# Fitting a minibinder to a Flavobacterium LEA-2 domain protein

How does a small protein grip a surface where oily side chains lie among charged ones? It must cover the nonpolar groups closely while leaving charges and exposed backbone with a partner or access to water. That is the problem at this site on a Late embryogenesis abundant protein LEA-2 subgroup domain-containing protein from Flavobacterium. All structures and binding outcomes here are computed predictions, with nothing measured.

The target sequence, which may be one domain of the protein: MKTKHIIITGIIVGVAGLAYAGYRRIQKLKAVFSAMNVYPSGLRNVKIGLSHFTFNLDLTIENPTKEDFSIYAGSFASVKRAIAYRNGHFLGMATLAINMVHIPALNTLELKNIPFEVSPENVLKNVITIEGFSLEQLTFVVVVEILGKEYYIES

The starting binder, 64 residues long: EVSRELSEPRYRILRREEGADIIDVIVRYGDGRYRFRITPLRTDSDGEPIYRLVVRRLPPSALQ

This is the structural model for those sequences.
Amino acid sequence: MKTKHIIITGIIVGVAGLAYAGYRRIQKLKAVFSAMNVYPSGLRNVKIGLSHFTFNLDLTIENPTKEDFSIYAGSFASVKRAIAYRNGHFLGMATLAINMVHIPALNTLELKNIPFEVSPENVLKNVITIEGFSLEQLTFVVVVEILGKEYYIES
Amino acid sequence: EVSRELSEPRYRILRREEGADIIDVIVRYGDGRYRFRITPLRTDSDGEPIYRLVVRRLPPSALQ
């Protein structure tokens, strides 16, 4: 057994070990985010215009896990957007750019005054179909990006 | 279809009333009228108001 074979084998094992660790980290993050819940906790500042409706919404994220989650300044992570749905149909979206957030273990985080933009056609189409709607009938997806990969916190 | 984005708006605001605590807007969309009402729901821990939004289709009415 030559020194080159030992070195080459060590490099191969090291690369496989790093790939496995990366896979396990991604699976852990997916499990943490999939266990979280999100729901609307307030409506503010509604503007009804000719081309779009906007309203500021408070969203509360619940973390029932024993794992903290944080995004720090200078990390390659951010909360990118929040998306509102009604019965599985897209209603509106808010572009975020939150690069500092802490979602404590066994606790909640409130995102206040999120400016959602909704097309008037999508709102009116939902009214025609269901005779109206209320805030509690909406579901949400909060999108978190970490190192170019997206993770989802869903209602 | 580009025309849907370059055409005249498919809806028009018919009435807008804003009081101290209520916003009430009636919109015409197609052949229907729709009412958006924003009313107070509660006050948060910082003393800021939280609102309710209700959207309803209005019944047909006499010629306006």
């Amino acid at each position: 057994m030559k020194t080159k074979h030992i070195i080459i084998t060590g490099i191969i094992v090291g690369v496989a070990g790093l790939a496995y660790a990366g896979y396990r980290r991604i699976q852990k993050l997916k499990a943490v985010f999939s266990a979280m819940n999100v729901y609307p906790s307030g409506l503010r500042n509604v503007k009804i215009g000719l081309s779009h409706f906007t309203f500021n919404l408070d969203l509360t994220i619940e973390n029932p896990t024993k794992e903290d989650f944080s995004i720090y300044a200078g990390s390659f992570a951010s909360v990118k957007r929040a998306i509102a749905y009604r019965n599985g149909h897209f209603l509106g979206m808010a572009t975020l750019a939150i690069n500092m957030v802490h979602i404590p273990a066994l606790n909640t985080l409130e995102l206040k005054n999120i400016p959602f933009e909704v097309s008037p056609e999508n709102v009116l189409k939902n009214v025609i179909t269901i005779e109206g709607f209320s805030l509690e009938q909406l579901t949400f997806v909060v999108v978190v990006e970490i190192l170019g990969k997206e993770y989802y916190i869903e209602s | 279809e580009v025309s849907r984005e370059l055409s005249e708006p498919r809806y028009r605001i018919l009435r807008r009333e804003e009081g101290a605590d209520i916003i009430d807007v009636i919109v015409r969309y197609g052949d229907g009228r729709y009412r958006f009402r924003i009313t107070p729901l509660r006050t948060d821990s910082d003393g800021e108001p939280i609102y309710r939004l209700v959207v309803r289709r209005l019944p047909p009415s006499a010629l306006q």

Each round mutates the working design, the best so far. At first this is the starting binder, which has no reliable modelled position on the target.

## The third and fourth strands

The first round changes D to P at position 46, in a binder loop, and L to V at position 53, in the fourth strand. Neither old residue has dependable contacts. Is this a predicted gain or loss for binding?

Seemingly a loss, and the starting binder stays. The variant also lacks a reliable placement, so contacts cannot explain the difference.

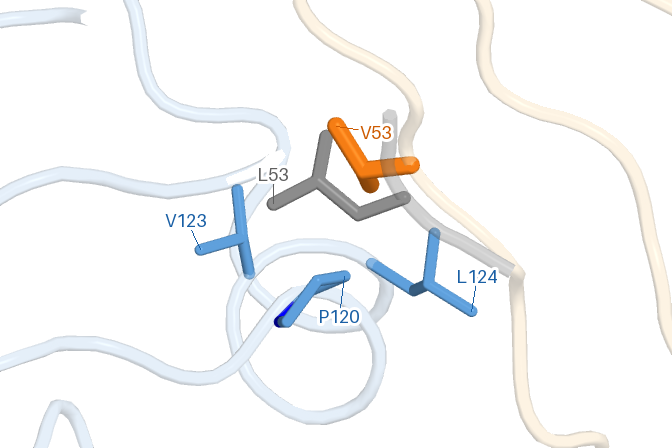
L to V at position 53 near target P120, V123 and L124, with the old binder laid onto the new pose; close-ups show the old side chain gray, the new one orange and target residues blue. Only one of the repeated predictions is pictured each time, with dashes for its possible hydrogen bonds; only those that persist from model to model count as bonds in the text.

Does I to V at position 38, a third-strand residue with no established contacts, improve the predicted affinity?

Yes, greatly, and this becomes the working design. The binder now has a credible placement, with its V38 against target V46. Valine is one carbon smaller than isoleucine, so a tight space may be the reason.

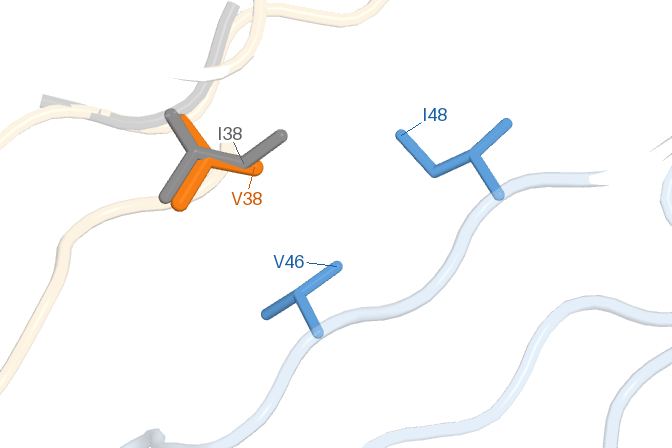
I to V at position 38, with target V46 and I48.

## The first strand and its neighboring loop

Binder R12 only grazes target L50. Will R to K at position 12 let the binder engage more strongly in the model?

No, about as strongly, so R12 stays. Lysine keeps the positive charge and the faint contact. Binder Y11 gains a hydrogen bond to the backbone of target L50, while binder Y34 and I50 reach target I128 and R44 respectively, all without net benefit.

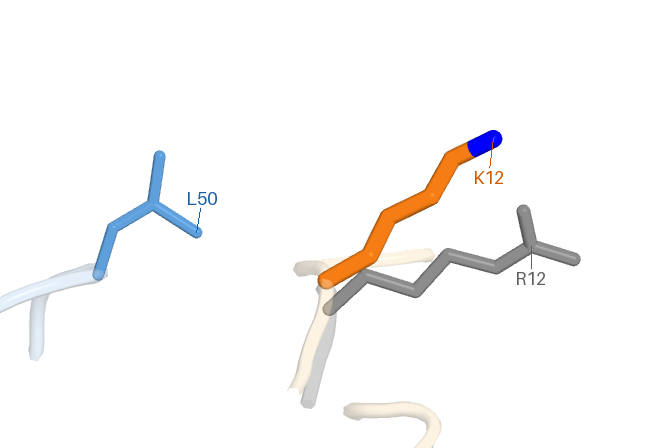
R to K at position 12, with target L50.

Binder R10, in a loop, forms a salt bridge with target E121. Would R to Q at position 10 be expected to bind less well?

No, about as well, and the working design is unchanged. Glutamine makes no lasting target contact. The bridge is probably worth little, as is common where water competes for both charges.

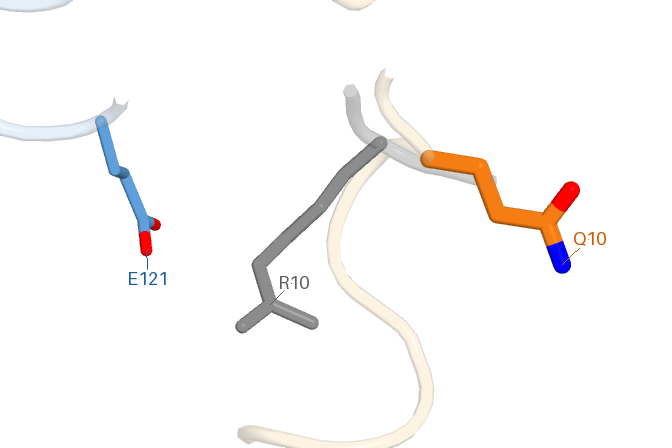
R to Q at position 10, with target E121.

## The face of the sheet

Binder F36 rests against target I48, F53, V123 and L124, and binder I50 against target G42. Are F to W at position 36 and I to L at position 50 together a predicted gain or loss?

Seemingly a gain, and both join the working design. W36 keeps the same partners and adds target P120, while binder L50 adds target R44. Binder V25 loses touch with target I48. The larger ring plausibly covers the nonpolar patch better, though either mutation could be responsible.

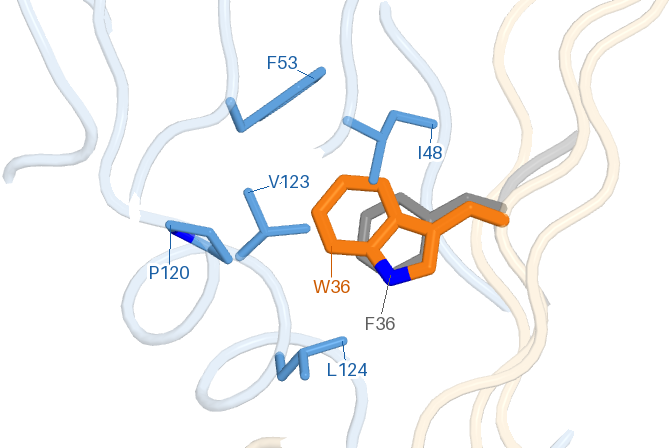
F to W at position 36, with target I48, F53, P120, V123 and L124.

Binder V55 nestles against target V123, V127 and F133, and its backbone hydrogen-bonds to that of F133. Binder P59 skims target I130. Do V to D at position 55 and P to L at position 59 improve the computed affinity?

No, it drops sharply, and both are discarded. The binder loses its reliable placement. Burying a carboxylate among oily side chains is the likelier cause, although replacing the proline may contribute.

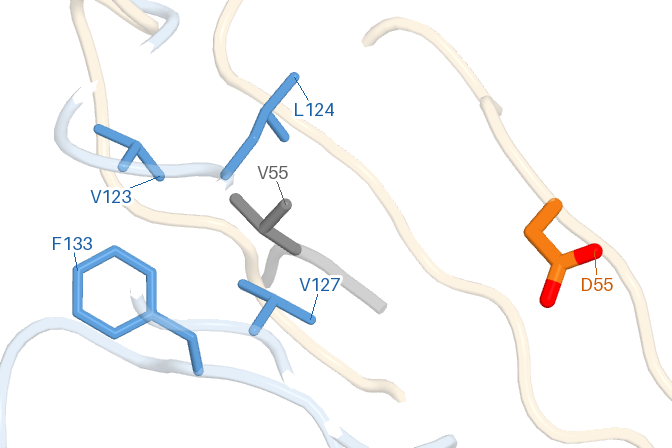
V to D at position 55 near target V123, L124, V127 and F133, with the variant laid onto the earlier pose.

Binder R16 hydrogen-bonds to the backbone of target I48, and binder Y29 lies against target E121 and L124. Will R to Q at position 16 with Y to Q at position 29 give stronger predicted engagement?

No, far weaker, so neither is kept. No trustworthy complex emerges. Glutamine has less reach than arginine and lacks tyrosine's broad ring, and either shortfall could matter.

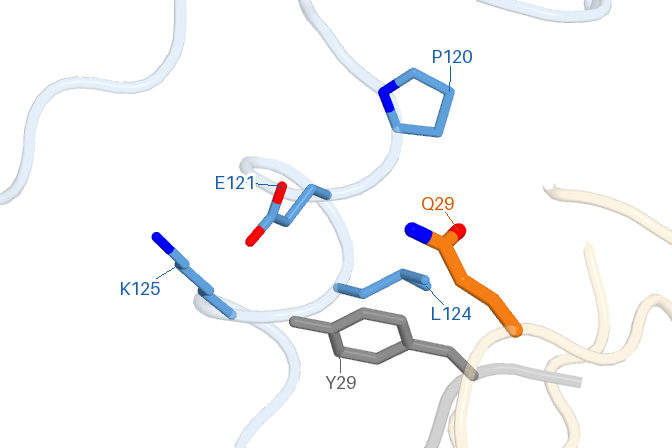
Y to Q at position 29, with target P120, E121, L124 and K125.

Would Y to M at position 29, replacing only that ring beside target E121 and L124, be expected to bind less well?

Yes, less well, and Y29 stays. Methionine contacts target F53, V123 and L124, but not E121. Binder V25 regains target I48, and binder L53 and R57 form backbone hydrogen bonds with target L135 and E131. However, binder Y11 and Y34 lose target L124, and W36 loses target P120. Tyrosine may help hold the aromatic group together against this helix.

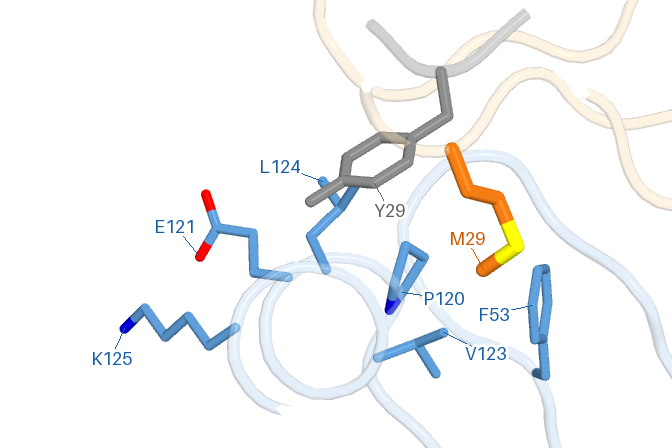
Y to M at position 29, with target F53, P120, E121, V123, L124 and K125.

Is V to A at position 55, trimming the side chain that meets target V123, V127 and F133, a predicted gain or loss?

Seemingly a loss, so valine remains. Alanine keeps its contact and backbone bond with F133 but no longer reaches V123 or V127, probably leaving a gap. The salt bridge from binder R10 to target E121 reappears without making up for it.

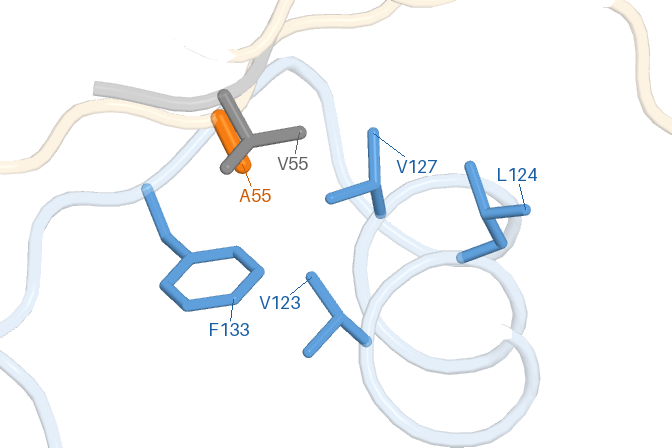
V to A at position 55, with target V123, L124, V127 and F133.

## Along the target's strands and loop

Binder R16 bonds to the backbone of target I48, while binder L50 sits against target G42 and R44. Do R to M at position 16 and L to Y at position 50 improve the modelled affinity?

No, it falls steeply, and the pair is dropped. The placement becomes uncertain. Methionine's side chain cannot donate the hydrogen bond, and tyrosine may crowd the target strand, but the two effects cannot be separated.

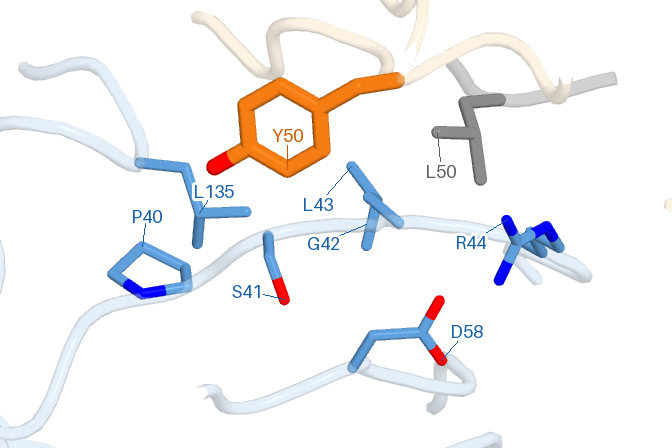
L to Y at position 50, with target residues including S41, G42, L43 and R44.

Binder V38 touches target V46. Will V to M at position 38 make the predicted engagement stronger?

No, much weaker, and V38 stays. As with the original isoleucine, the binder finds no dependable position. Both residues are larger than valine, which suggests a strict size limit.

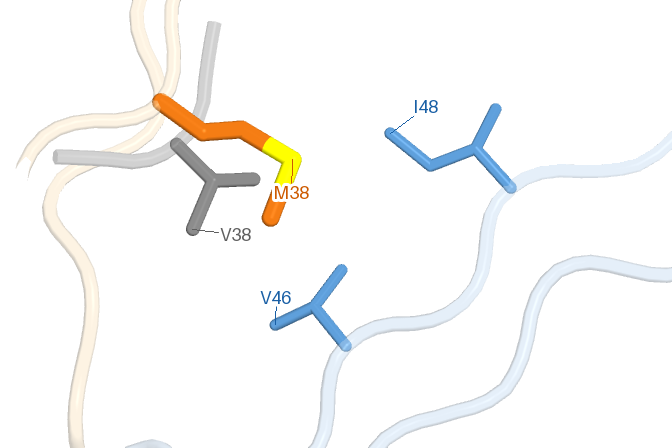
V to M at position 38 near target V46 and I48, with the variant laid onto the earlier pose.

Binder L53 leans on the ring of target F53. Would L to N at position 53 bind less well in the model?

Yes, less well, so leucine is retained. Asparagine only brushes target L43, F53, F133, S134 and L135, although binder Y11 gains a hydrogen bond to the backbone of target L50. A polar amide is probably a poor substitute in such oily surroundings.

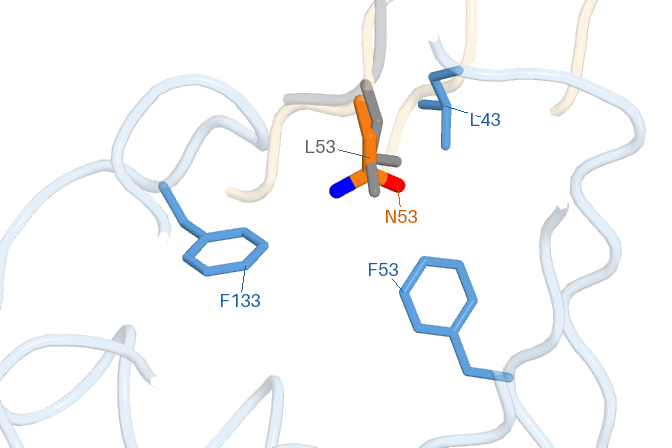
L to N at position 53, with target L43, F53 and F133.

## The outer strands and their surroundings

Binder R16 and R56 hydrogen-bond to the backbones of target I48 and E131 respectively. Are R to F at position 16 and R to F at position 56 a predicted gain or loss?

Seemingly a loss, and both are set aside. The rings make only glancing contact, F16 with target I48 and F56 with target G132. Binder Y34 and V55 also lose target V127. The hydrogen bonds appear to have been traded for little packing, though each mutation's share is unknown.

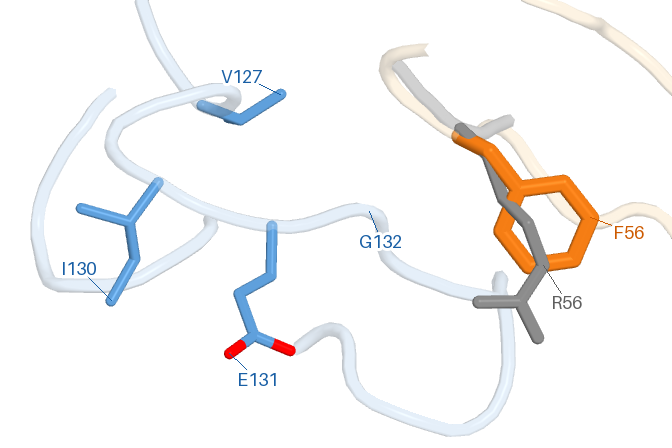
R to F at position 56, with target V127, I130, E131 and G132.

In the working design, R10 only brushes target E121, and R56 bonds to the backbone of target E131. Do R to E at position 10 and R to W at position 56 improve the predicted affinity?

Yes, it improves, and both are carried forward. E10 has no persistent target contact, and W56 lightly touches target V127, E131 and G132. These sparse contacts do not explain the gain or identify its source. The R56 hydrogen bond does appear dispensable, which casts more suspicion on F16 in the previous round.

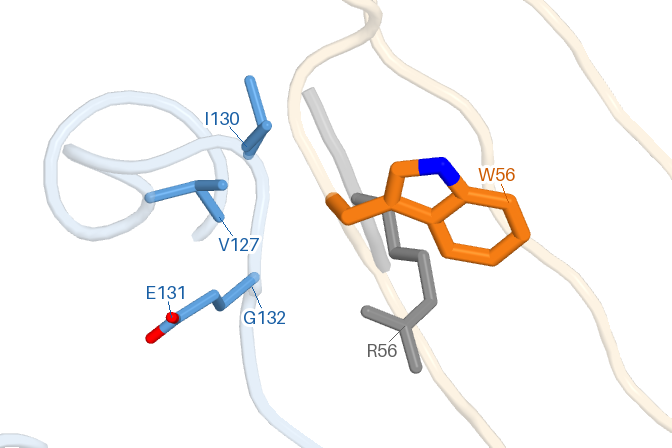
R to W at position 56, with target V127, I130, E131 and G132.

Binder Y29 meets target E121 and L124. Binder V55 now meets target V123 and V127 and keeps its backbone bond to F133. Will Y to I at position 29 and V to W at position 55 strengthen the computed engagement?

No, they weaken it greatly, and neither is adopted. The complex can no longer be modelled reliably. Tryptophan may overfill the space that suits valine, while isoleucine removes a ring that methionine could not replace.

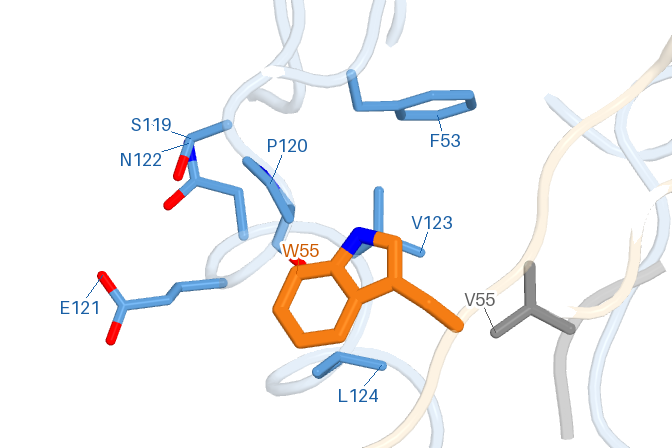
V to W at position 55 near target residues including F53, P120, V123 and L124, with the variant laid onto the earlier pose.

Would R to V at position 16 alone, replacing the side chain bonded to the backbone of target I48, be expected to bind less well?

Yes, far less well, so R16 stays. The binder has no convincing placement. Every variant lacking this arginine fares worse, and this one isolates the effect. A long hydrogen-bond donor is probably what the target backbone needs.

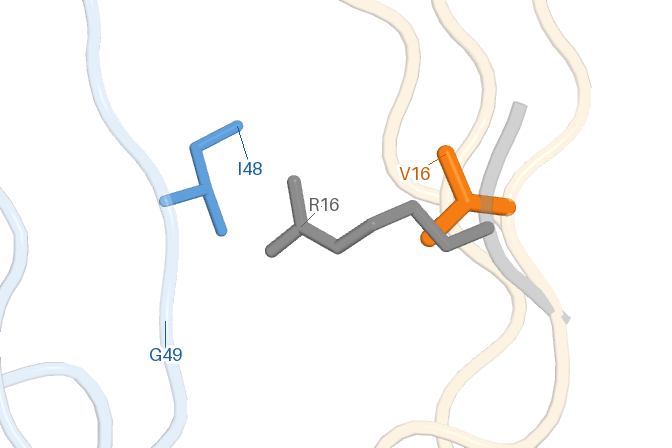
R to V at position 16 near target I48 and G49, with the variant laid onto the earlier pose.

Binder E48 lightly touches target R44, and binder R57 grazes target V127 and T129. Are E to R at position 48 and R to Q at position 57 a predicted gain or loss?

Seemingly a large loss, leaving the working design as it is. The placement is again unreliable. Such faint contacts explain little, though a new arginine near target R44 could cause repulsion.

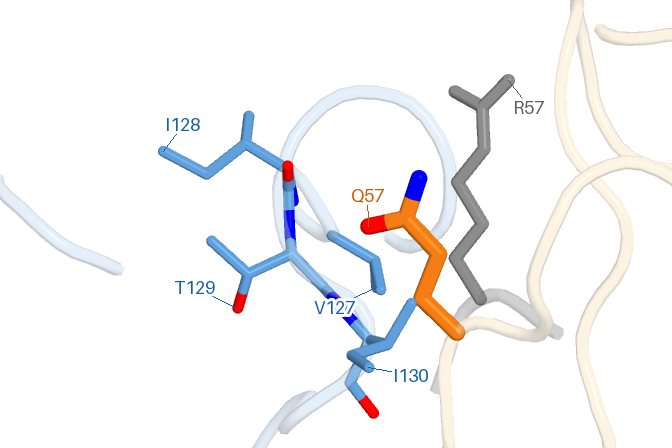
R to Q at position 57 near target V127, I128, T129 and I130, with the variant laid onto the earlier pose.

## The whole interface

The best design carries I to V at position 38, F to W at position 36, I to L at position 50, R to E at position 10 and R to W at position 56. It has a confidently modelled interface and is predicted to bind far better than the start.

Its sequence: EVSRELSEPEYRILRREEGADIIDVIVRYGDGRYRWRVTPLRTDSDGEPLYRLVVWRLPPSALQ

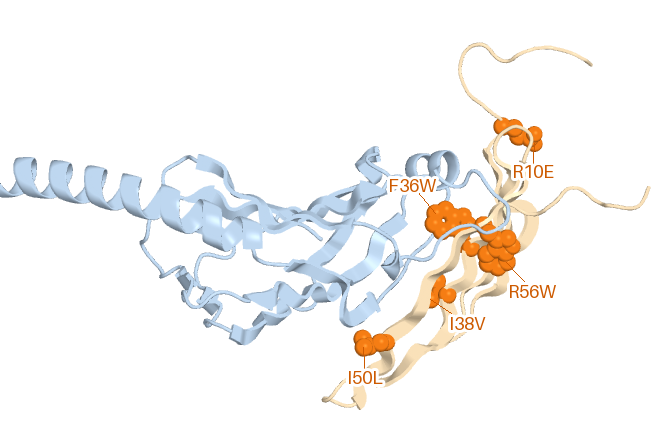
The final complex, with the target pale blue, the binder pale orange and side chains that differ from the start as orange spheres.

What does this target want from a binder? The predictions favor an aromatic center, with binder W36 covering target I48, F53, P120, V123 and L124, and binder Y11, Y29 and Y34 gathered around target L124. Nearby they favor closely fitted aliphatic side chains: valine at 38 against target V46, leucine at 53 against target F53, and valine at 55 against target V123 and V127. Leucine at 50, like W36, has support only as half of a pair, as do E10 and W56.

The best-supported polar contact runs from binder R16 to the backbone of target I48. Binder Y51 and V55 add backbone bonds to target L43 and F133. Binder R42 bonds to the backbone of target S41, and binder D44 and D46 form salt bridges with target R44 and K112, though no round isolates their value. Binder positions 10 and 12 tolerate the changes tried.

The predictions argue against enlarging position 38, shrinking 55, making 53 polar, or giving up R16 or Y29. With less certainty, because these mutations come in pairs, they also disfavor charge or bulk at 55, tyrosine at 50 and a positive charge at 48.